Client: What is the starting design, and how does it sit on its target?
The target is a WYL domain-containing protein from Mesobacillus maritimus, possibly just one domain of it: MQNILVRAIEQQQLVQIIYLDANQKITQRIVRPYEINEKHLKGFCFLRKQVRLFKLDDILAVSPLRQTNKRLG
The binder is an antibody Fv: VH: EVQLVESGGGLVQPDGSLRLSCAVSGYTIGSFTLENWIRQTPGKGLEWVASVFGDTHTQYNPSVKGRITISRDGSKNTFYLQMNSLRAEDTAVYYCAKTSFIFDETLLDVWGQGTLVTVSS VL: DIQLTQSPSSLSASVGDRVTITCRASKSLSDEGLNLLNWYQQKPGRAPKLLIYAASTLQSGVPSRFSGSGSGTHFTLTISSLQPEDFATYYCQQDVRTPPTFGQGTKVEIK

Consultant: All structures and outcomes here are model predictions, so experiments might show something different. Numbering is sequential along each chain. Heavy-chain Phe32, Leu34, Phe53, His57 and Phe101 cover a largely hydrophobic strand surface that includes target Ile18, Ile26, Leu60 and Ala61. The light chain makes more polar contacts, around target Asn23 to Lys25 and at Arg48 and Arg52.

Client: What happens with leucine in place of heavy-chain Phe101 and asparagine in place of light-chain Thr98? The phenylalanine rests on target Ile18, Ile26 and Gln28, and the threonine hydrogen-bonds to the target backbone at Asn23 and Gln24.

Consultant: Predicted binding is much weaker. No reliable binding arrangement emerges, so neither change can be singled out.

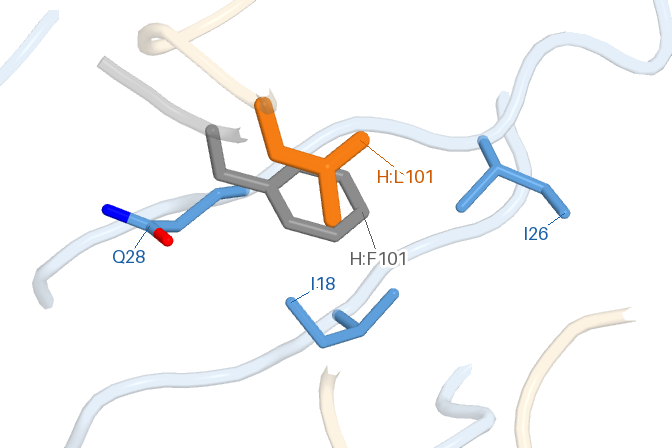
Leucine in place of heavy-chain Phe101, by target Ile18, Ile26 and Gln28, with the old side chain gray, the new one orange and target residues blue. The close-ups each come from a single predicted structure, whose polar contacts are dashed; the text counts only contacts that most of the models share.

Client: And tyrosine in place of light-chain Asp95, which makes a salt bridge and a backbone hydrogen bond with target Lys25?

Consultant: Predicted binding is about the same, so the starting design stays. Tyrosine keeps the hydrogen bond and lies against the lysine, perhaps making up in packing for the lost charge pair.

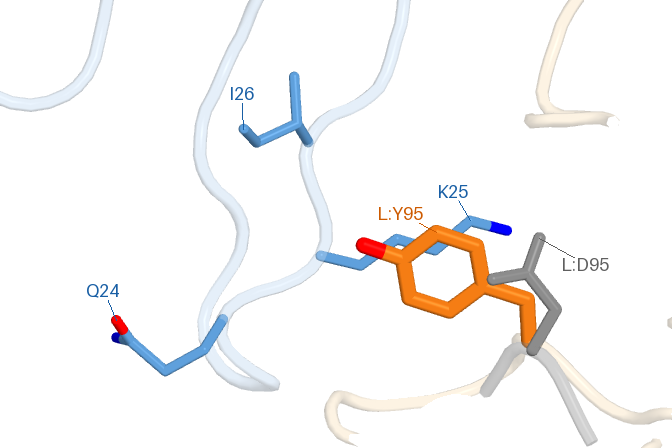
Tyrosine in place of light-chain Asp95, beside target Gln24, Lys25 and Ile26.

Client: Take phenylalanine in place of heavy-chain His57, with glycine and glutamate in place of light-chain Leu34 and Val96. His57 touches target Leu60, Leu34 has no lasting contact, and Val96's backbone bonds to target Asn23.

Consultant: The calculation shows no real preference, and the variant is not kept. Phenylalanine also reaches target Leu20 and Ile26, glycine stays out of contact, and glutamate retains the backbone bond. Opposing effects could be cancelling.

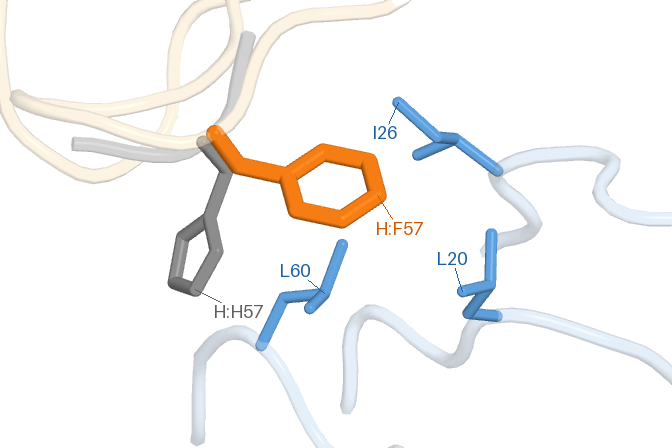
Phenylalanine in place of heavy-chain His57, with target Leu20, Ile26 and Leu60.

Client: What about asparagine in place of heavy-chain Gln59 and tyrosine in place of heavy-chain Phe103? Gln59 bonds to the backbone of target Gln24 and touches Ile26, while Phe103 grazes target Gln28 and the C-terminal tail.

Consultant: This pair is strongly disfavored by the calculation, which finds no convincing complex. The shorter asparagine may fall short of the target backbone, though tyrosine could also be responsible.

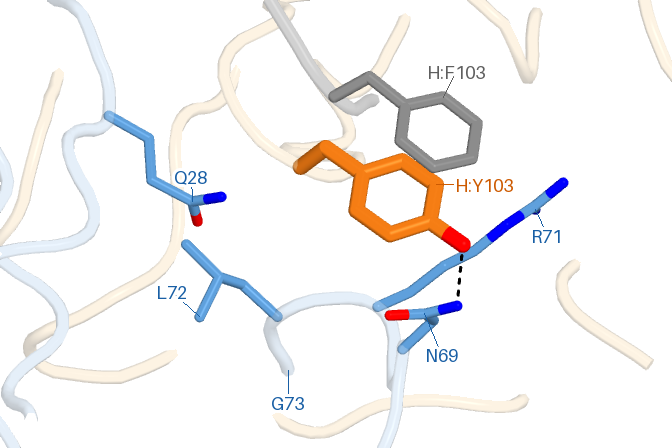
Tyrosine in place of heavy-chain Phe103, near target Gln28, Arg71, Leu72 and Gly73.

Client: Suppose the heavy chain has tryptophan in place of both Phe32 and Phe101, and asparagine in place of Asp104. Phe32 covers target Ile18 and Ala61 to Ser63, Phe101 covers Ile18, Ile26 and Gln28, and Asp104 touches Leu47.

Consultant: The modelled interface holds level, and the starting design stands. Trp32 adds target Gln16 and Ile17, Trp101 loses Ile26, and Asn104 stays against Leu47. The larger rings seem to shift contact without a net benefit.

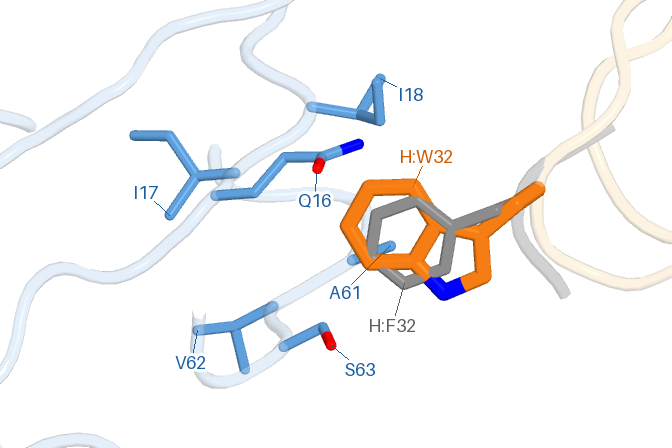
Tryptophan in place of heavy-chain Phe32, among target Gln16 to Ile18 and Ala61 to Ser63.

Client: How does tryptophan fare in place of heavy-chain Gln59, the residue that meets target Gln24 and Ile26?

Consultant: The modelled interface deteriorates sharply, leaving no dependable placement. Since this change comes alone, the position clearly matters to the prediction. A rigid double ring probably cannot fit where the slender amide reaches the target backbone.

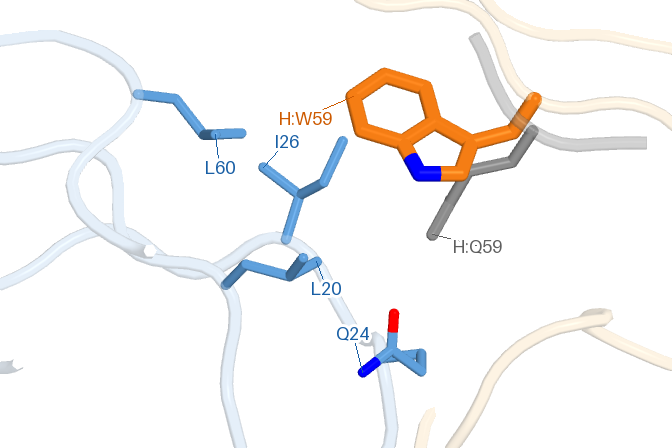
Tryptophan in place of heavy-chain Gln59, near target Leu20, Gln24, Ile26 and Leu60.

Client: Consider isoleucine, valine and tyrosine in place of heavy-chain Leu34, Phe101 and Phe103. The first two touch target Ile26, Phe101 also meets Ile18 and Gln28, and Phe103 skims Gln28 and the tail.

Consultant: This variant is predicted to bind far more weakly, again without a trustworthy arrangement. Branching close to the backbone may spoil the fit over target Ile26. Tyr103 also recurs from an earlier setback, but it is not isolated in either.

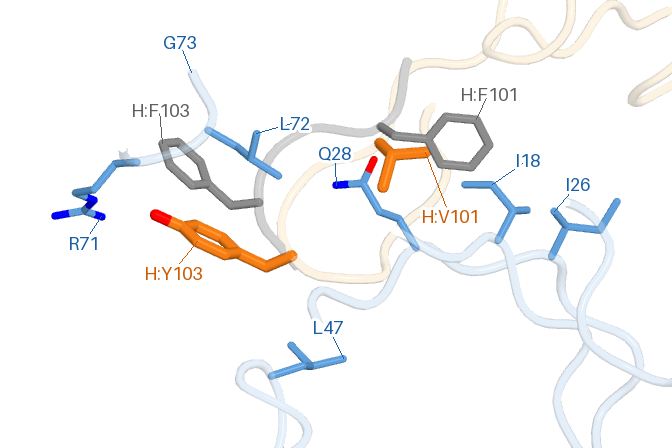
Valine and tyrosine in place of heavy-chain Phe101 and Phe103, laid onto the earlier design's pose near target Ile18, Ile26, Gln28 and Leu47.

Client: Light-chain Glu32 forms salt bridges with target Arg48 and Arg52. What does tyrosine do in its place?

Consultant: It leaves predicted binding essentially unchanged and is not adopted. The ring lies against both arginines, and the tyrosine hydrogen-bonds to Arg52, plausibly compensating for the lost charge.

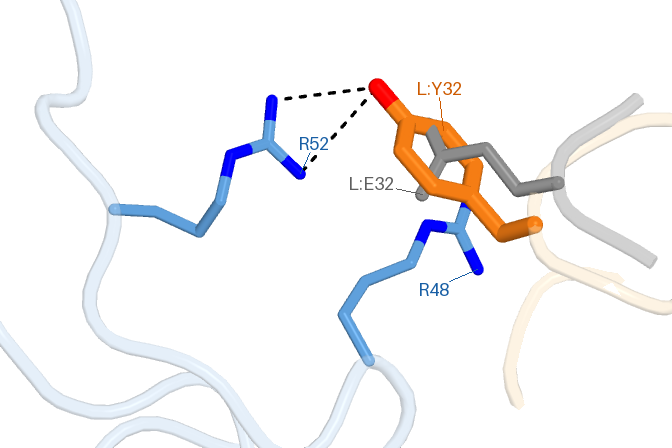
Tyrosine in place of light-chain Glu32, with target Arg48 and Arg52.

Client: What of valine in place of heavy-chain Asp104, with phenylalanine and asparagine in place of light-chain Asp31 and Thr98? Asp104 touches target Leu47, Asp31 sits near target Asp21, and Thr98 bonds to target Asn23 and Gln24.

Consultant: The modelled interface improves, making this the best design so far. Val104 meets target Thr27 and Leu47, and its backbone bonds to Lys25. Phe31 only brushes target Asp21 and Asn23, while Asn98 keeps the Asn23 bond. Heavy-chain Phe103 now pairs backbones with target Gln28. Relief of the repulsion between aspartates and a closer heavy-chain loop may both contribute.

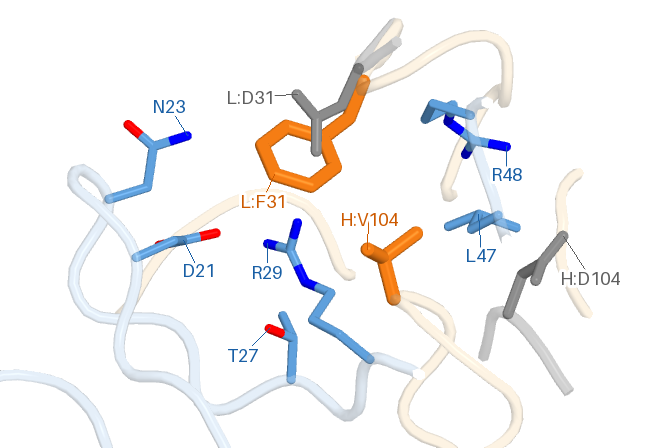
Valine in place of heavy-chain Asp104 and phenylalanine in place of light-chain Asp31, with the old binder laid onto the new pose near target Asp21, Asn23, Thr27 and Leu47.

Client: On that design, take phenylalanine, leucine and glycine in place of heavy-chain His57, Phe101 and Phe103. His57 touches target Leu60, Phe101 covers Ile18 and Ile26 to Gln28, and Phe103 bonds to Gln28 and rests on Ile30 and Leu47.

Consultant: Predicted binding is stronger, and all three changes carry forward. Phe57 spans target Leu20, Ile26 and Leu60, a good hydrophobic match. Leu101 holds Ile18 and Ile26, and Gly103 keeps the backbone bond without a side chain. Credit cannot be divided here. Leu101 and light-chain Asn98, disfavored together earlier, now coexist, so their surroundings evidently matter.

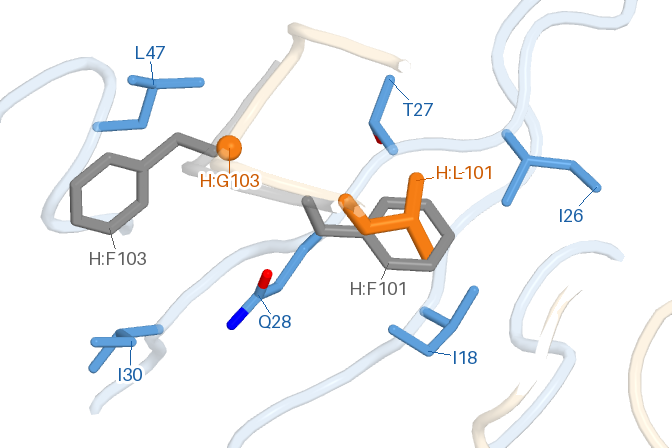
Leucine and glycine in place of heavy-chain Phe101 and Phe103, near target Ile18, Ile26, Gln28, Ile30 and Leu47.

Client: What about leucine in place of heavy-chain Phe53, which lies on target Ile18, Leu60 and Ala61?

Consultant: The calculation favors it, giving a new best design so far. Leucine keeps target Ile18 and Leu60 but gives up Ala61. Heavy-chain Phe32 gains target Gln16, while light-chain Asp95 loses its salt bridge. The smaller side chain may let its neighbours settle more closely.

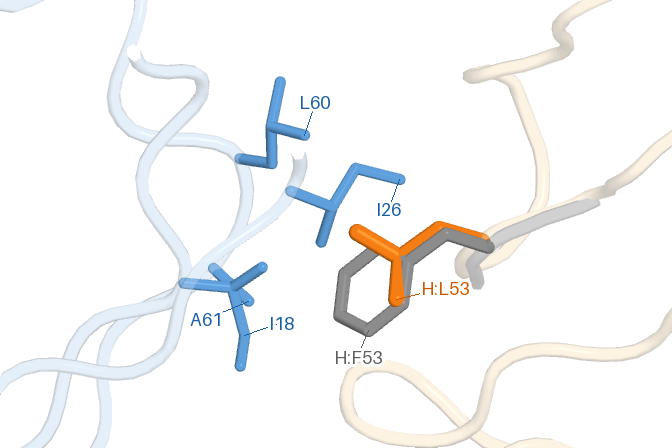
Leucine in place of heavy-chain Phe53, with target Ile18, Ile26, Leu60 and Ala61.

Client: And tyrosine in place of heavy-chain Ile102, which has no regular contact with the target?

Consultant: Predicted binding hardly moves, so isoleucine stays. The tyrosine merely grazes target Gln28, probably too lightly to matter.

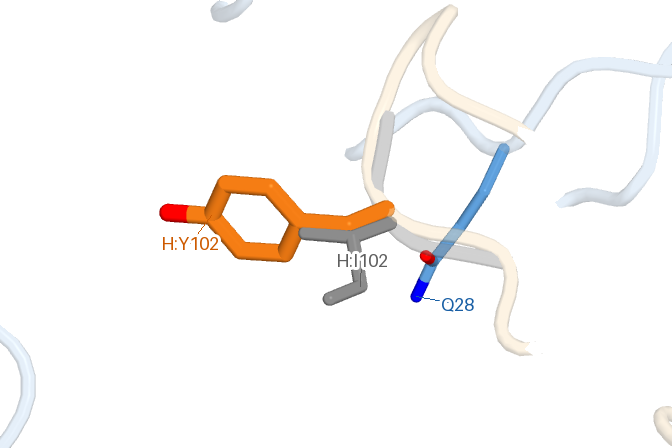
Tyrosine in place of heavy-chain Ile102, near target Gln28.

Client: Heavy-chain Leu101 sits on target Ile18 and Ile26 to Gln28. How does tyrosine do in its place?

Consultant: The variant is predicted to bind more weakly. Tyrosine loses target Ile26 and Thr27, and the backbone bonds from heavy-chain Gly103 and Val104 disappear. Earlier designs accommodate rings here, but in this one the bulk seems to push the loop off the strand.

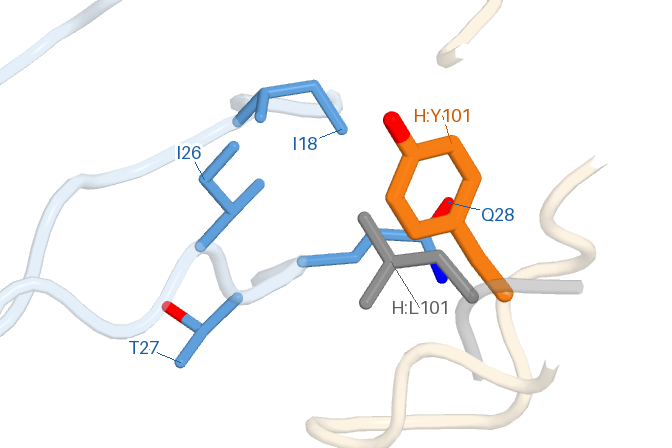
Tyrosine in place of heavy-chain Leu101, with target Ile18 and Ile26 to Gln28.

Client: Take tryptophan, tyrosine and leucine in place of heavy-chain Phe32, Leu53 and Phe57. Phe32 covers target Gln16, Ile18 and Ala61 to Ser63, Leu53 meets Ile18 and Leu60, and Phe57 spans Leu20, Ile26 and Leu60.

Consultant: Predicted binding drops a long way. Trp32 and Leu57 keep the same partners, and Tyr53 adds target Ile26 and Ala61, so the contacts do not explain it. Crowding is possible, given the preference for leucine over phenylalanine at heavy-chain position 53.

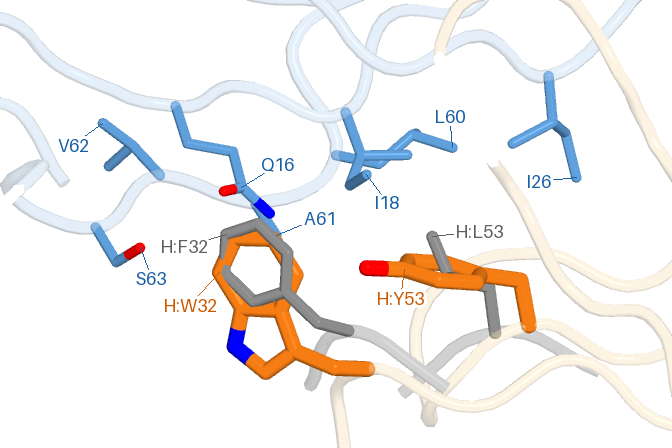
Tryptophan and tyrosine in place of heavy-chain Phe32 and Leu53, near target Gln16, Ile18, Ile26 and Leu60 to Ser63.

Client: What if histidine returns in place of heavy-chain Phe57, against target Leu20, Ile26 and Leu60?

Consultant: The modelled interface deteriorates. Histidine keeps Leu20 and Leu60 but loses Ile26. This isolates a benefit of phenylalanine in the present design, probably because its larger, nonpolar ring covers the patch better.

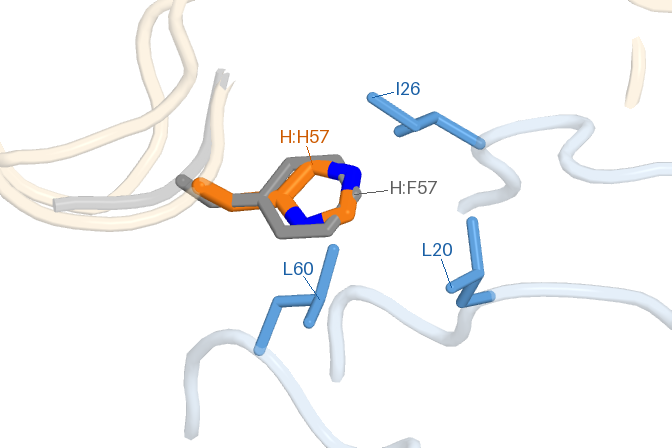
Histidine in place of heavy-chain Phe57, with target Leu20, Ile26 and Leu60.

Client: How about methionine, valine and threonine in place of heavy-chain Phe57, Leu101 and Val104? The first two share target Ile26, Phe57 also covers Leu20 and Leu60, and Leu101 reaches Ile18. Val104 bonds to Lys25 and touches Thr27.

Consultant: The calculation heavily disfavors them. Met57 retains only target Leu60, Val101 loses Ile18, and Thr104 keeps its backbone bond but leaves Thr27. Heavy-chain Gln59 also loses its bond to target Gln24. Thinner hydrophobic coverage overall is the likely cause.

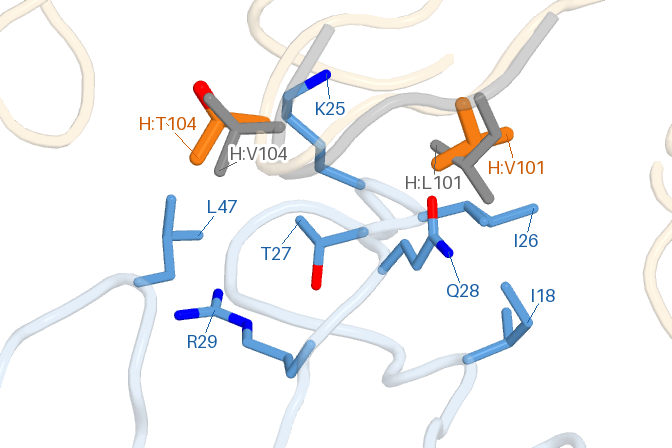
Valine and threonine in place of heavy-chain Leu101 and Val104, near target Ile18, Lys25 to Arg29 and Leu47.

Client: Consider histidine in place of heavy-chain Glu105, which has no persistent target contact, and glutamate in place of light-chain Val96, which brushes target Lys25.

Consultant: This variant is predicted to bind more tightly and becomes the best design so far. His105 remains out of contact, and Glu96 only grazes the lysine. Heavy-chain Gly103 gains further hydrogen bonding to target Gln28, while Val104 leaves Thr27. An indirect effect on loop shape or charge is plausible, but the contacts leave the cause unclear.

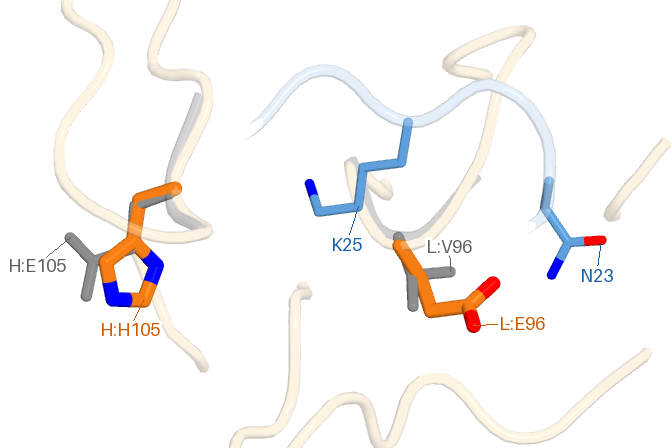
Glutamate in place of light-chain Val96 and histidine in place of heavy-chain Glu105, with target Asn23 and Lys25.

Client: And glycine in place of heavy-chain Thr56, another residue without a lasting target contact?

Consultant: Predicted binding is weaker, so threonine stays. Glycine makes no steady contact either. It may loosen the loop carrying heavy-chain Phe57, though that is conjecture.

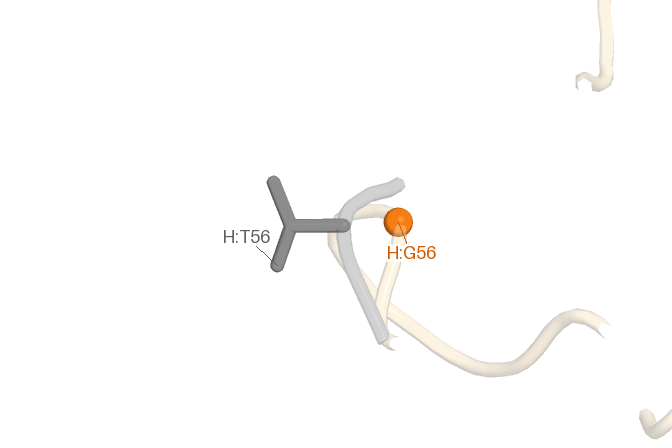
Glycine in place of heavy-chain Thr56, with no target residue close enough to be drawn.

Client: Which design comes out best overall?

Consultant: The one that adds heavy-chain His105 and light-chain Glu96. It also carries heavy-chain Leu53, Phe57, Leu101, Gly103 and Val104, and light-chain Phe31 and Asn98. Its interface is modelled with confidence, and its predicted binding is far stronger than at the start.
Its sequence is: VH: EVQLVESGGGLVQPDGSLRLSCAVSGYTIGSFTLENWIRQTPGKGLEWVASVLGDTFTQYNPSVKGRITISRDGSKNTFYLQMNSLRAEDTAVYYCAKTSLIGVHTLLDVWGQGTLVTVSS VL: DIQLTQSPSSLSASVGDRVTITCRASKSLSFEGLNLLNWYQQKPGRAPKLLIYAASTLQSGVPSRFSGSGSGTHFTLTISSLQPEDFATYYCQQDERNPPTFGQGTKVEIK

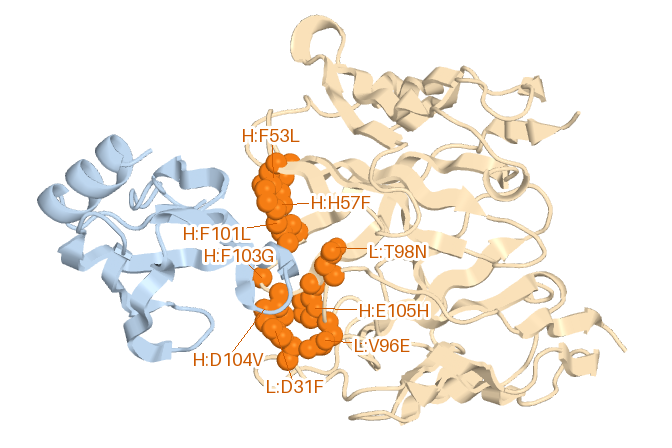
The whole final complex, with the target pale blue, the binder pale orange and side chains that differ from the start as orange spheres.

Client: So what does this target want from a binder?

Consultant: The predictions favor well-fitted hydrophobic cover over target Ile18, Leu20, Ile26 and Leu60. On the heavy chain, that means phenylalanine at 57 and leucine at 53 and 101, alongside the original Phe32 and Leu34. They also favor hydrogen bonds along target Asn23 to Gln28, supplied by the heavy-chain Gln59 side chain and the backbones of heavy-chain Gly103 and Val104 and light-chain Asp95 and Asn98. Light-chain Glu32 pairs with target Arg29, Arg48 and Arg52, although tyrosine there does about as well in the starting design.

The predictions argue against tryptophan at heavy-chain 59 and, in the improved design, against histidine at 57, tyrosine at 101 and glycine at 56. Heavy-chain Val101, Tyr103 and a light-chain aspartate at 31 facing target Asp21 are also suspect, but that evidence comes only from combined changes.